# A minibinder against an NTF2 domain-containing protein

The target is an NTF2 domain-containing protein from Aphidomorpha, possibly just one domain of it. The site combines a helix, which offers acidic, polar and leucine side chains, with the edge of a neighbouring strand.

Target sequence: MNDNLENEELTVLKFVQDFFNSYDKNRHILHTLFPEDGTFVVLGNRMVGHSSIQQAMLTMATTTHQLFSIDINSLDMRMPEKVSMYQVLCAGDVEFGSDAQIHGFTATLLVYFQRPNVLNVVSFDERCQWPKLS

Starting binder, 63 residues: MIIVYQARFKLKRGNSTRYVKPAEGENPPEDEVMAAYRDAVAAFGKRADLDDYDVSLVRVEVN

Structure prediction before any mutation:
């Protein structure tokens, strides 16, 4: 059973990378990766729930993310049987189509994992920095 | 589908794992990945005690 925890972490790693790929390339359905009460924060703007997240993603400038580091921490929380929670910290660069500049970013995800293979993003918070000097 | 390689630094005593992308780009040549992996491990070891970590290279398929 402990082998399932290592496989679970790698599944979370893949899910996080797939999340950013969807954010960049399939953003119109990104909201489906959140529960109905999920939260999405970007540049200080907070969206709660599928409709709000979907509308925000459709109105934002296009993005291209590059993930340089991903930290995965399992959380010691009281959870129902077969459920785990992970805090995921990401750092990298993002380019916005609106200004064609590369910004350093950090993001925090709270990932819900229900065994055997149900995952969603309970909360997502992304902070971007001043454009990198060329 | 793309393949992403990650240098994995798993804390031996704890619940934390750090993944670092050693080589840029999608589907890089294996020899470039191995060289970049060795460099990433060396760089990590300058700031942390590698004896505290399980260090490996992992291969992830991304949709």
């Amino acid at each position: 059973m402990n082998d399932n925890l290592e496989n679970e972490e790698l599944t979370v790693l893949k899910f996080v990378q797939d999340f950013f790929n969807s954010y960049d390339k399939n953003r119109h359905i990104l909201h489906t990766l959140f529960p109905e009460d999920g939260t999405f924060v970007v540049l200080g703007n907070r969206m709660v729930g599928h409709s709000s997240i979907q509308q925000a993603m459709l109105t934002m400038a296009t993005t291209t993310h590059q993930l340089f580091s991903i930290d995965i921490n399992s959380l010691d929380m009281r959870m129902p049987e077969k459920v785990s929670m992970y805090q995921v910290l990401c750092a990298g660069d993002v380019e916005f189509g609106s200004d064609a500049q590369i910004h350093g970013f950090t993001a925090t995800l709270l990932v819900y994992f229900q065994r055997p293979n149900v995952l969603n993003v309970v909360s997502f918070d992304e902070r971007c920095q001043w454009p990198k000097l060329s | 589908m793309i393949i992403v390689y990650q240098a994995r630094f798993k804390l031996k005593r704890g619940n934390s794992t750090r993944y670092v992308k050693p080589a840029e780009g999608e589907n890089p040549p294996e020899d470039e990945v191995m060289a970049a992996y060795r460099d990433a491990v060396a760089a990590f070891g300058k700031r942390a005690d590698l004896d505290d970590y399980d260090v490996s290279l992992v291969r992830v398929e991304v949709n």

All structures and binding effects here are predictions, not measurements, and may be mistaken. Each variant mutates the binder and is compared with its parent, the best design so far.

## The helix face and strand edge

Gln6Tyr is expected to help and is kept. The binder's glutamine only grazes target Leu13 and Gln17. Tyrosine lies against both, reaches target Ile70 and hydrogen-bonds to Gln17. A ring with a polar tip plausibly suits this mixed surface.

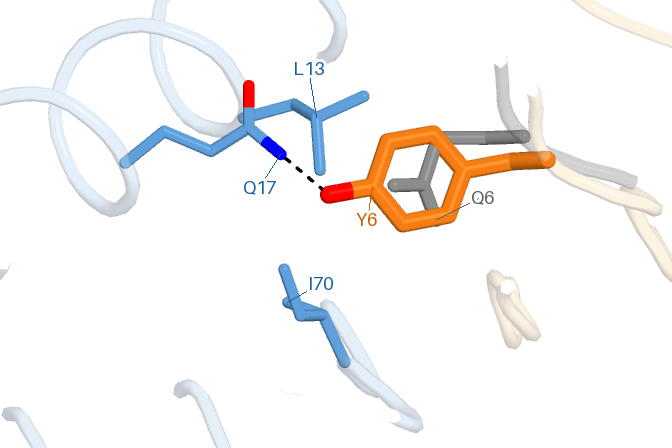
Gln6Tyr beside target Leu13, Gln17 and Ile70, with the old side chain gray, the new one orange and target residues blue. Here and below, any dashes link polar atoms that lie close in one sampled model; the discussion ignores those that don't recur across predictions.

Thr17Ile, Arg18Lys, Tyr19Trp and Val62Ile together come out far behind in the prediction. Binder Lys18 preserves the salt bridge to target Asp71, but positions 17 and 19 lose their hydrogen bonds to target Glu9. The missing hydroxyls may explain the setback.

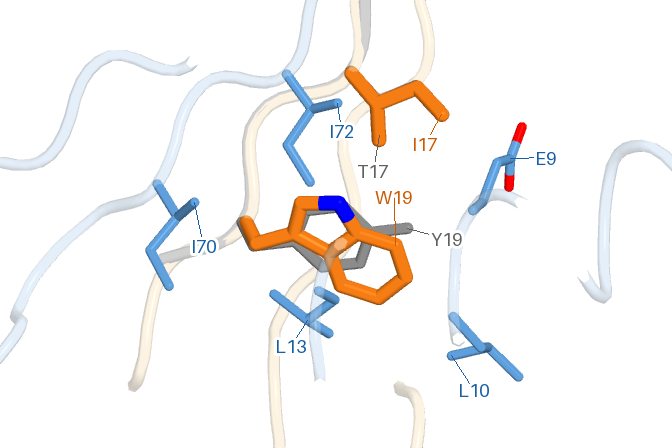
Tyr19Trp and Thr17Ile near target Glu9, Leu13 and Ile72.

Arg8Gln is expected to hurt. The binder gives up a salt bridge to target Glu6 for glancing contact with Glu9 and Leu10, suggesting that this acidic patch prefers a positive partner.

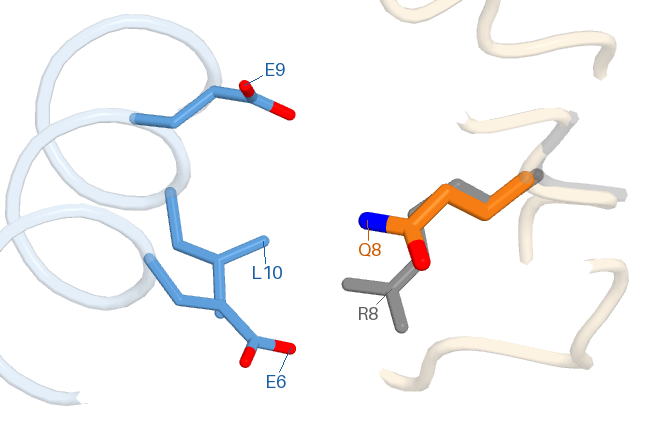
Arg8Gln with target Glu6, Glu9 and Leu10.

With Ile2Arg, Tyr6Gln, Ala36Gly and Arg47Ile, the prediction is about level, and the set is not kept. Binder Gln6 hydrogen-bonds to target Gln17 but lacks the ring's packing. New contacts between binder Asn63 and target Asp18 may compensate.

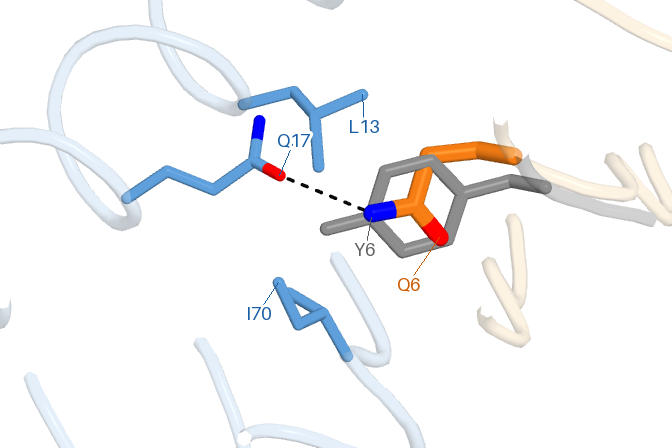
Tyr6Gln with target Leu13, Gln17 and Ile70.

## The acidic patches and their neighbours

Lys10Arg, Arg18Trp, Val60Tyr and Glu61Tyr are expected to hurt greatly. The binder cannot be placed reliably, so its new contacts are unknown. Tryptophan cannot replace the salt bridge from binder Arg18 to target Asp71, which is one possible cause.

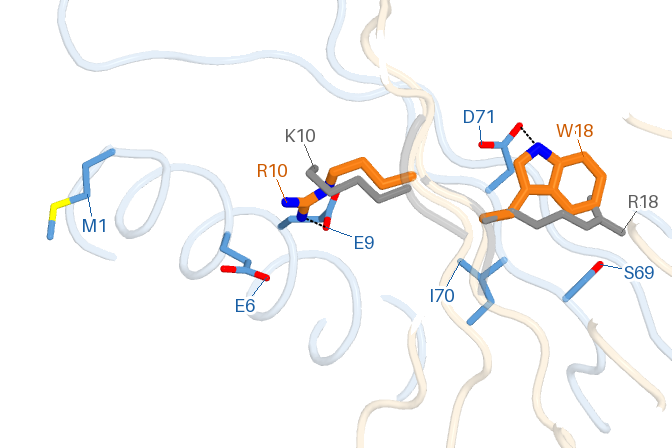
Arg18Trp and Lys10Arg with target Glu6, Glu9 and Asp71.

Ile2Arg, Lys10Arg, Pro28Val and Ala36Gly come out ahead in the prediction and are carried forward. Binder Lys10 pairs with target Glu9; arginine also pairs with Glu6 and rests against Met1. Its broad charged group may span the patch better, although the other mutations, which make no lasting target contact, could contribute.

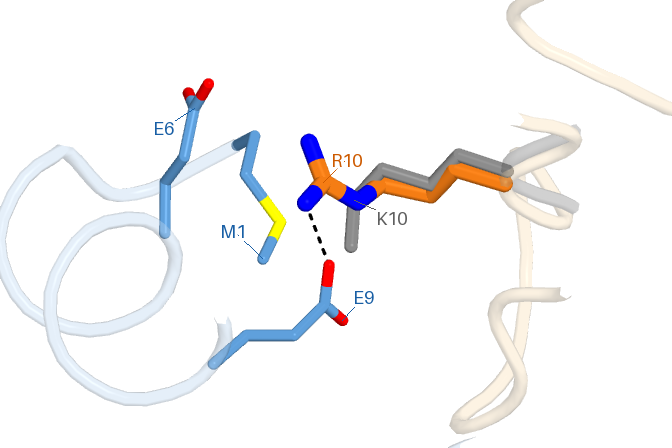
Lys10Arg with target Met1, Glu6 and Glu9.

Combining Tyr6Ile, Asn15Gly, Tyr37Phe and Ala42Arg is expected to hurt. Isoleucine loses the ring's contacts with target Leu13 and Ile70 and only brushes Gln17. Glycine retains backbone bonding to target Ser74 but has no side chain to pack there. Either loss could matter.

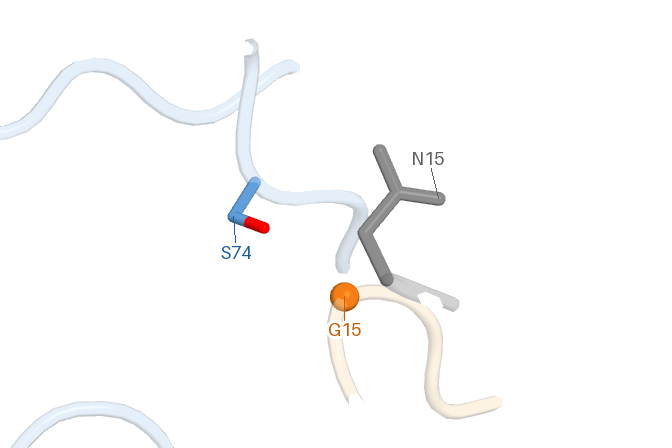
Asn15Gly beside target Ser74.

The variant with Tyr6Arg, Asn15Phe, Tyr19Gln and Val62Asp falls far behind in the prediction. No dependable arrangement of the complex emerges. Both binder tyrosines that cover target Leu13 are gone, which may undermine the nonpolar centre of the interface.

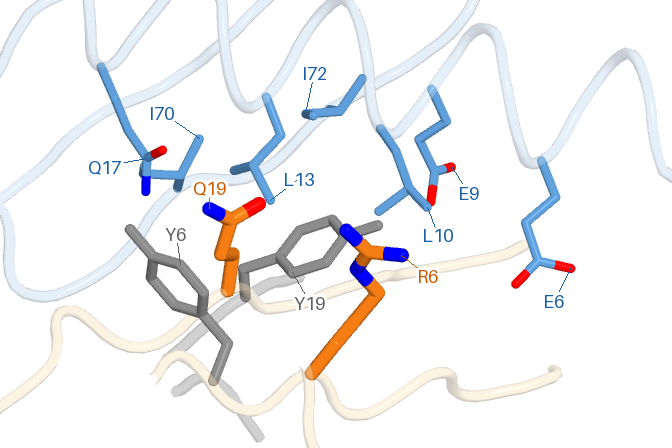
Tyr19Gln and Tyr6Arg, laid onto the earlier design's pose, with target Glu9, Leu13 and Gln17.

Arg10Ala, Ser16Gln, Glu24Phe and Val60Ala are expected to hurt. The alanines give up position 10's salt bridges to target Glu6 and Glu9 and position 60's packing against target Leu13 and Lys14. Binder Phe24 settles against target Gln66 and Phe68, apparently without making up the difference.

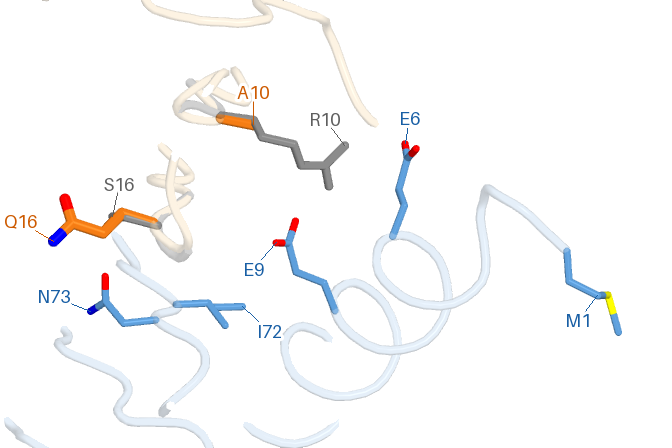
Arg10Ala and Ser16Gln with target Glu6, Glu9 and Asn73.

Asn15Asp, Ser16Val, Tyr19Phe and Glu61Gln put the design far behind in the prediction. Phenylalanine keeps tyrosine's packing but cannot hydrogen-bond to target Glu9. Binder side chains 15 and 16 also lose hydrogen bonds, to target Ser74 and Asn73, so the cost cannot be assigned to one position.

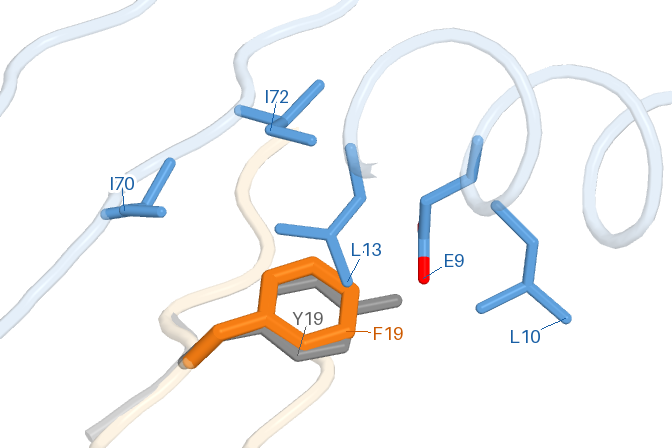
Tyr19Phe with target Glu9, Leu10, Leu13 and Ile72.

## The binder's sheet and supporting helix

Pro22Val, Met34Glu, Ala35Arg and Ala42Arg are expected to help greatly, and all are kept. None of these positions holds a contact with the target before or after, so contacts do not explain the gain. Valine generally suits a strand better than proline, and the charged residues may favor the binder's helix.

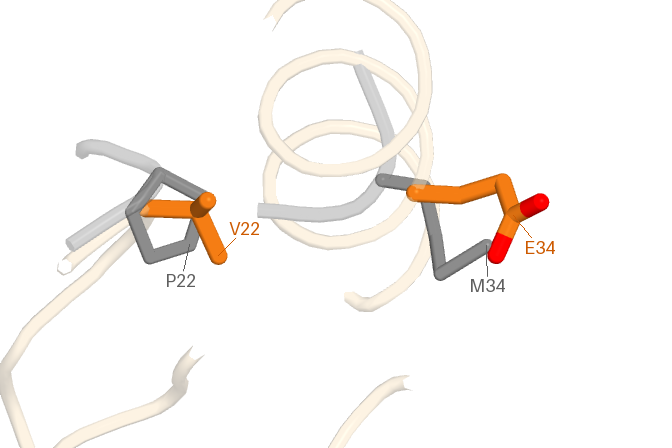
Pro22Val and Met34Glu, with no target residue close enough to draw.

Tyr6Arg, Arg10Tyr, Thr17Ile and Asn63His come out far behind in the prediction. The binder's placement is uncertain. The replaced side chains include partners of target Glu6, Glu9, Leu13 and Gln17, so a poorer hold on that helix is a reasonable guess.

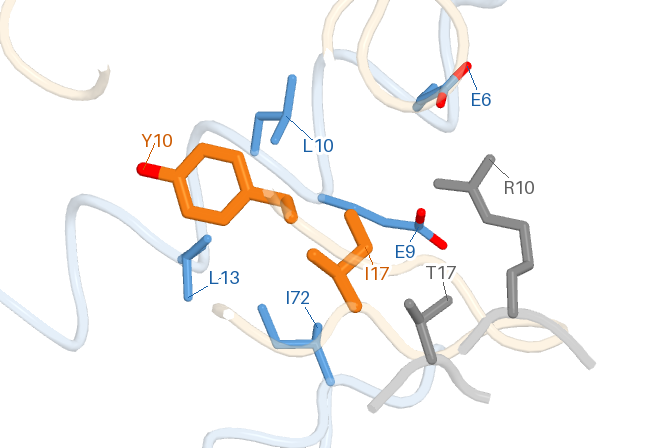
Thr17Ile and Arg10Tyr with target Glu6, Glu9 and Ile72.

Ser16Leu, Val20Phe, Val60Ala and Val62Ser leave the prediction essentially unchanged and are not adopted. The hydrogen bond to target Asn73 disappears and binder position 60 packs less. Meanwhile, binder Phe20 meets target Ser69, and binder Ser62 hydrogen-bonds to target Gln17 and Asp18. Gains and losses may cancel.

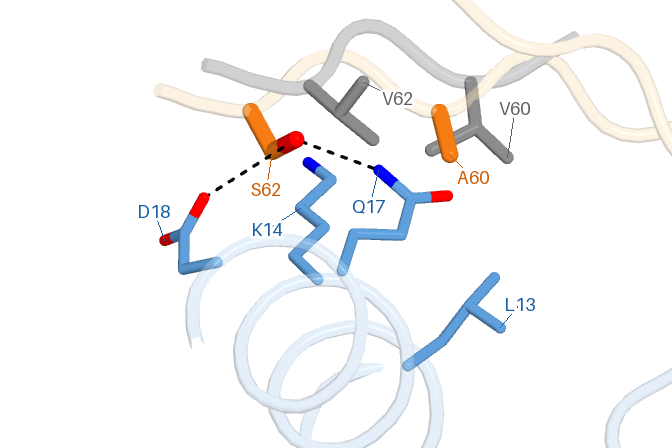
Val62Ser and Val60Ala with target Leu13, Lys14, Gln17 and Asp18.

## Side chains across the strand edge and helix

Together, Arg10Tyr, Ser16Gln, Tyr19Asn and Lys21Gln are expected to hurt badly. Binder position 10 loses its salt bridges, and the small Asn19 no longer reaches target Glu9, Leu10 or Ile72. Backbone bonds to target Ile70 and Phe68 survive, suggesting that strand pairing alone is insufficient.

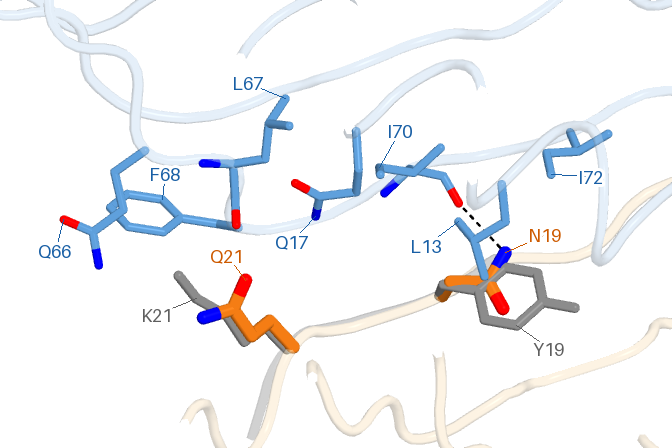
Tyr19Asn and Lys21Gln with target Leu13, Phe68, Ile70 and Ile72.

Arg18Phe alone comes out far behind in the prediction. The ring lies against target Ser69 and Asp71, but the salt bridge to Asp71 is lost. Charge pairing seems to matter more here than packing, even with a new hydrogen bond from binder Ser16 to that aspartate.

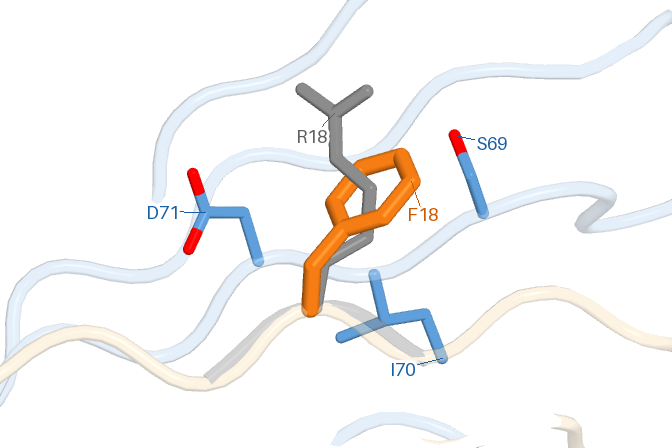
Arg18Phe with target Ser69, Ile70 and Asp71.

Arg2Ser, Tyr6Asn, Arg8Lys and Asn15Trp are expected to hurt severely. The shorter side chains at binder positions 2 and 6 lose hydrogen bonds to target Gln17, and packing against target Leu13 fades. Binder Lys8 switches from target Glu6 to Glu9, while binder Trp15 lacks a side-chain hydrogen bond to target Ser74. Any of these could contribute.

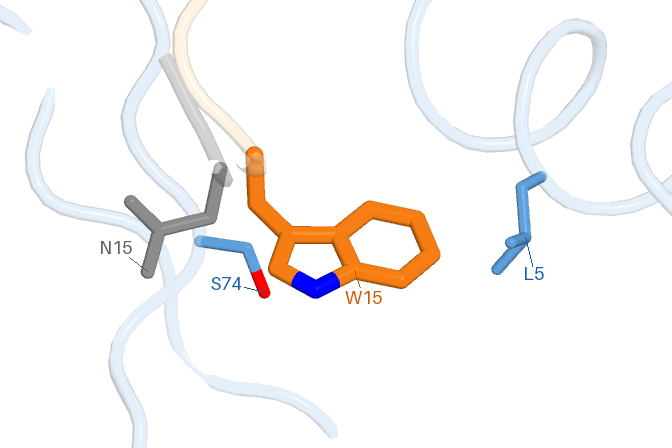
Asn15Trp with target Leu5 and Ser74.

## The interface as a whole

The best design overall comes out far ahead of the start in the prediction, with a confidently modelled interface. It carries Ile2Arg, Gln6Tyr, Lys10Arg, Pro22Val, Pro28Val, Met34Glu, Ala35Arg, Ala36Gly and Ala42Arg.

Final sequence: MRIVYYARFRLKRGNSTRYVKVAEGENVPEDEVERGYRDAVRAFGKRADLDDYDVSLVRVEVN

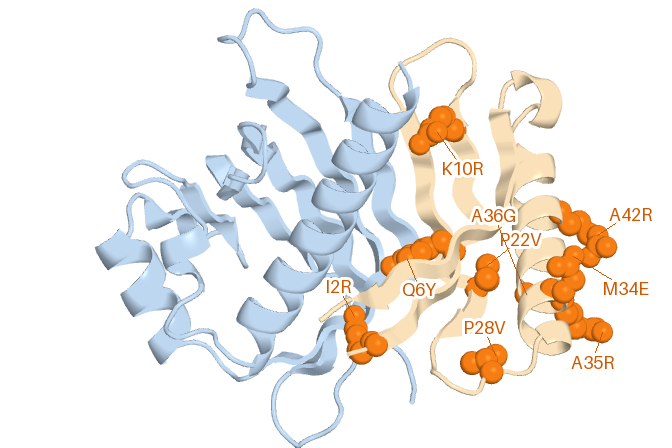
The final complex, with the target pale blue, the binder pale orange and side chains that differ from the start as orange spheres.

The predictions favor a binder whose backbone at positions 15, 17, 19 and 21 pairs with target Ser74, Ile72, Ile70 and Phe68. Around that pairing they favor positive charge: binder Arg8 and Arg10 facing the target's Glu6 and Glu9 patch, and binder Arg18 facing target Asp71.

Tyrosines at binder positions 6 and 19 cover target Leu13 while hydrogen-bonding to Gln17 and Glu9, respectively. The binder's Arg2, Asn15, Ser16 and Thr17 add polar contacts. Its Val60 and Val62 add packing that appears more replaceable. Single mutations support Tyr6, Arg8 and Arg18; the other preferences, including the favorable set at positions 22, 34, 35 and 42, rest on combined changes.

The predictions argue against neutral replacements for the arginines facing acidic residues, and against combinations that strip hydrogen-bonding groups from the pairing strand or replace binder Tyr19.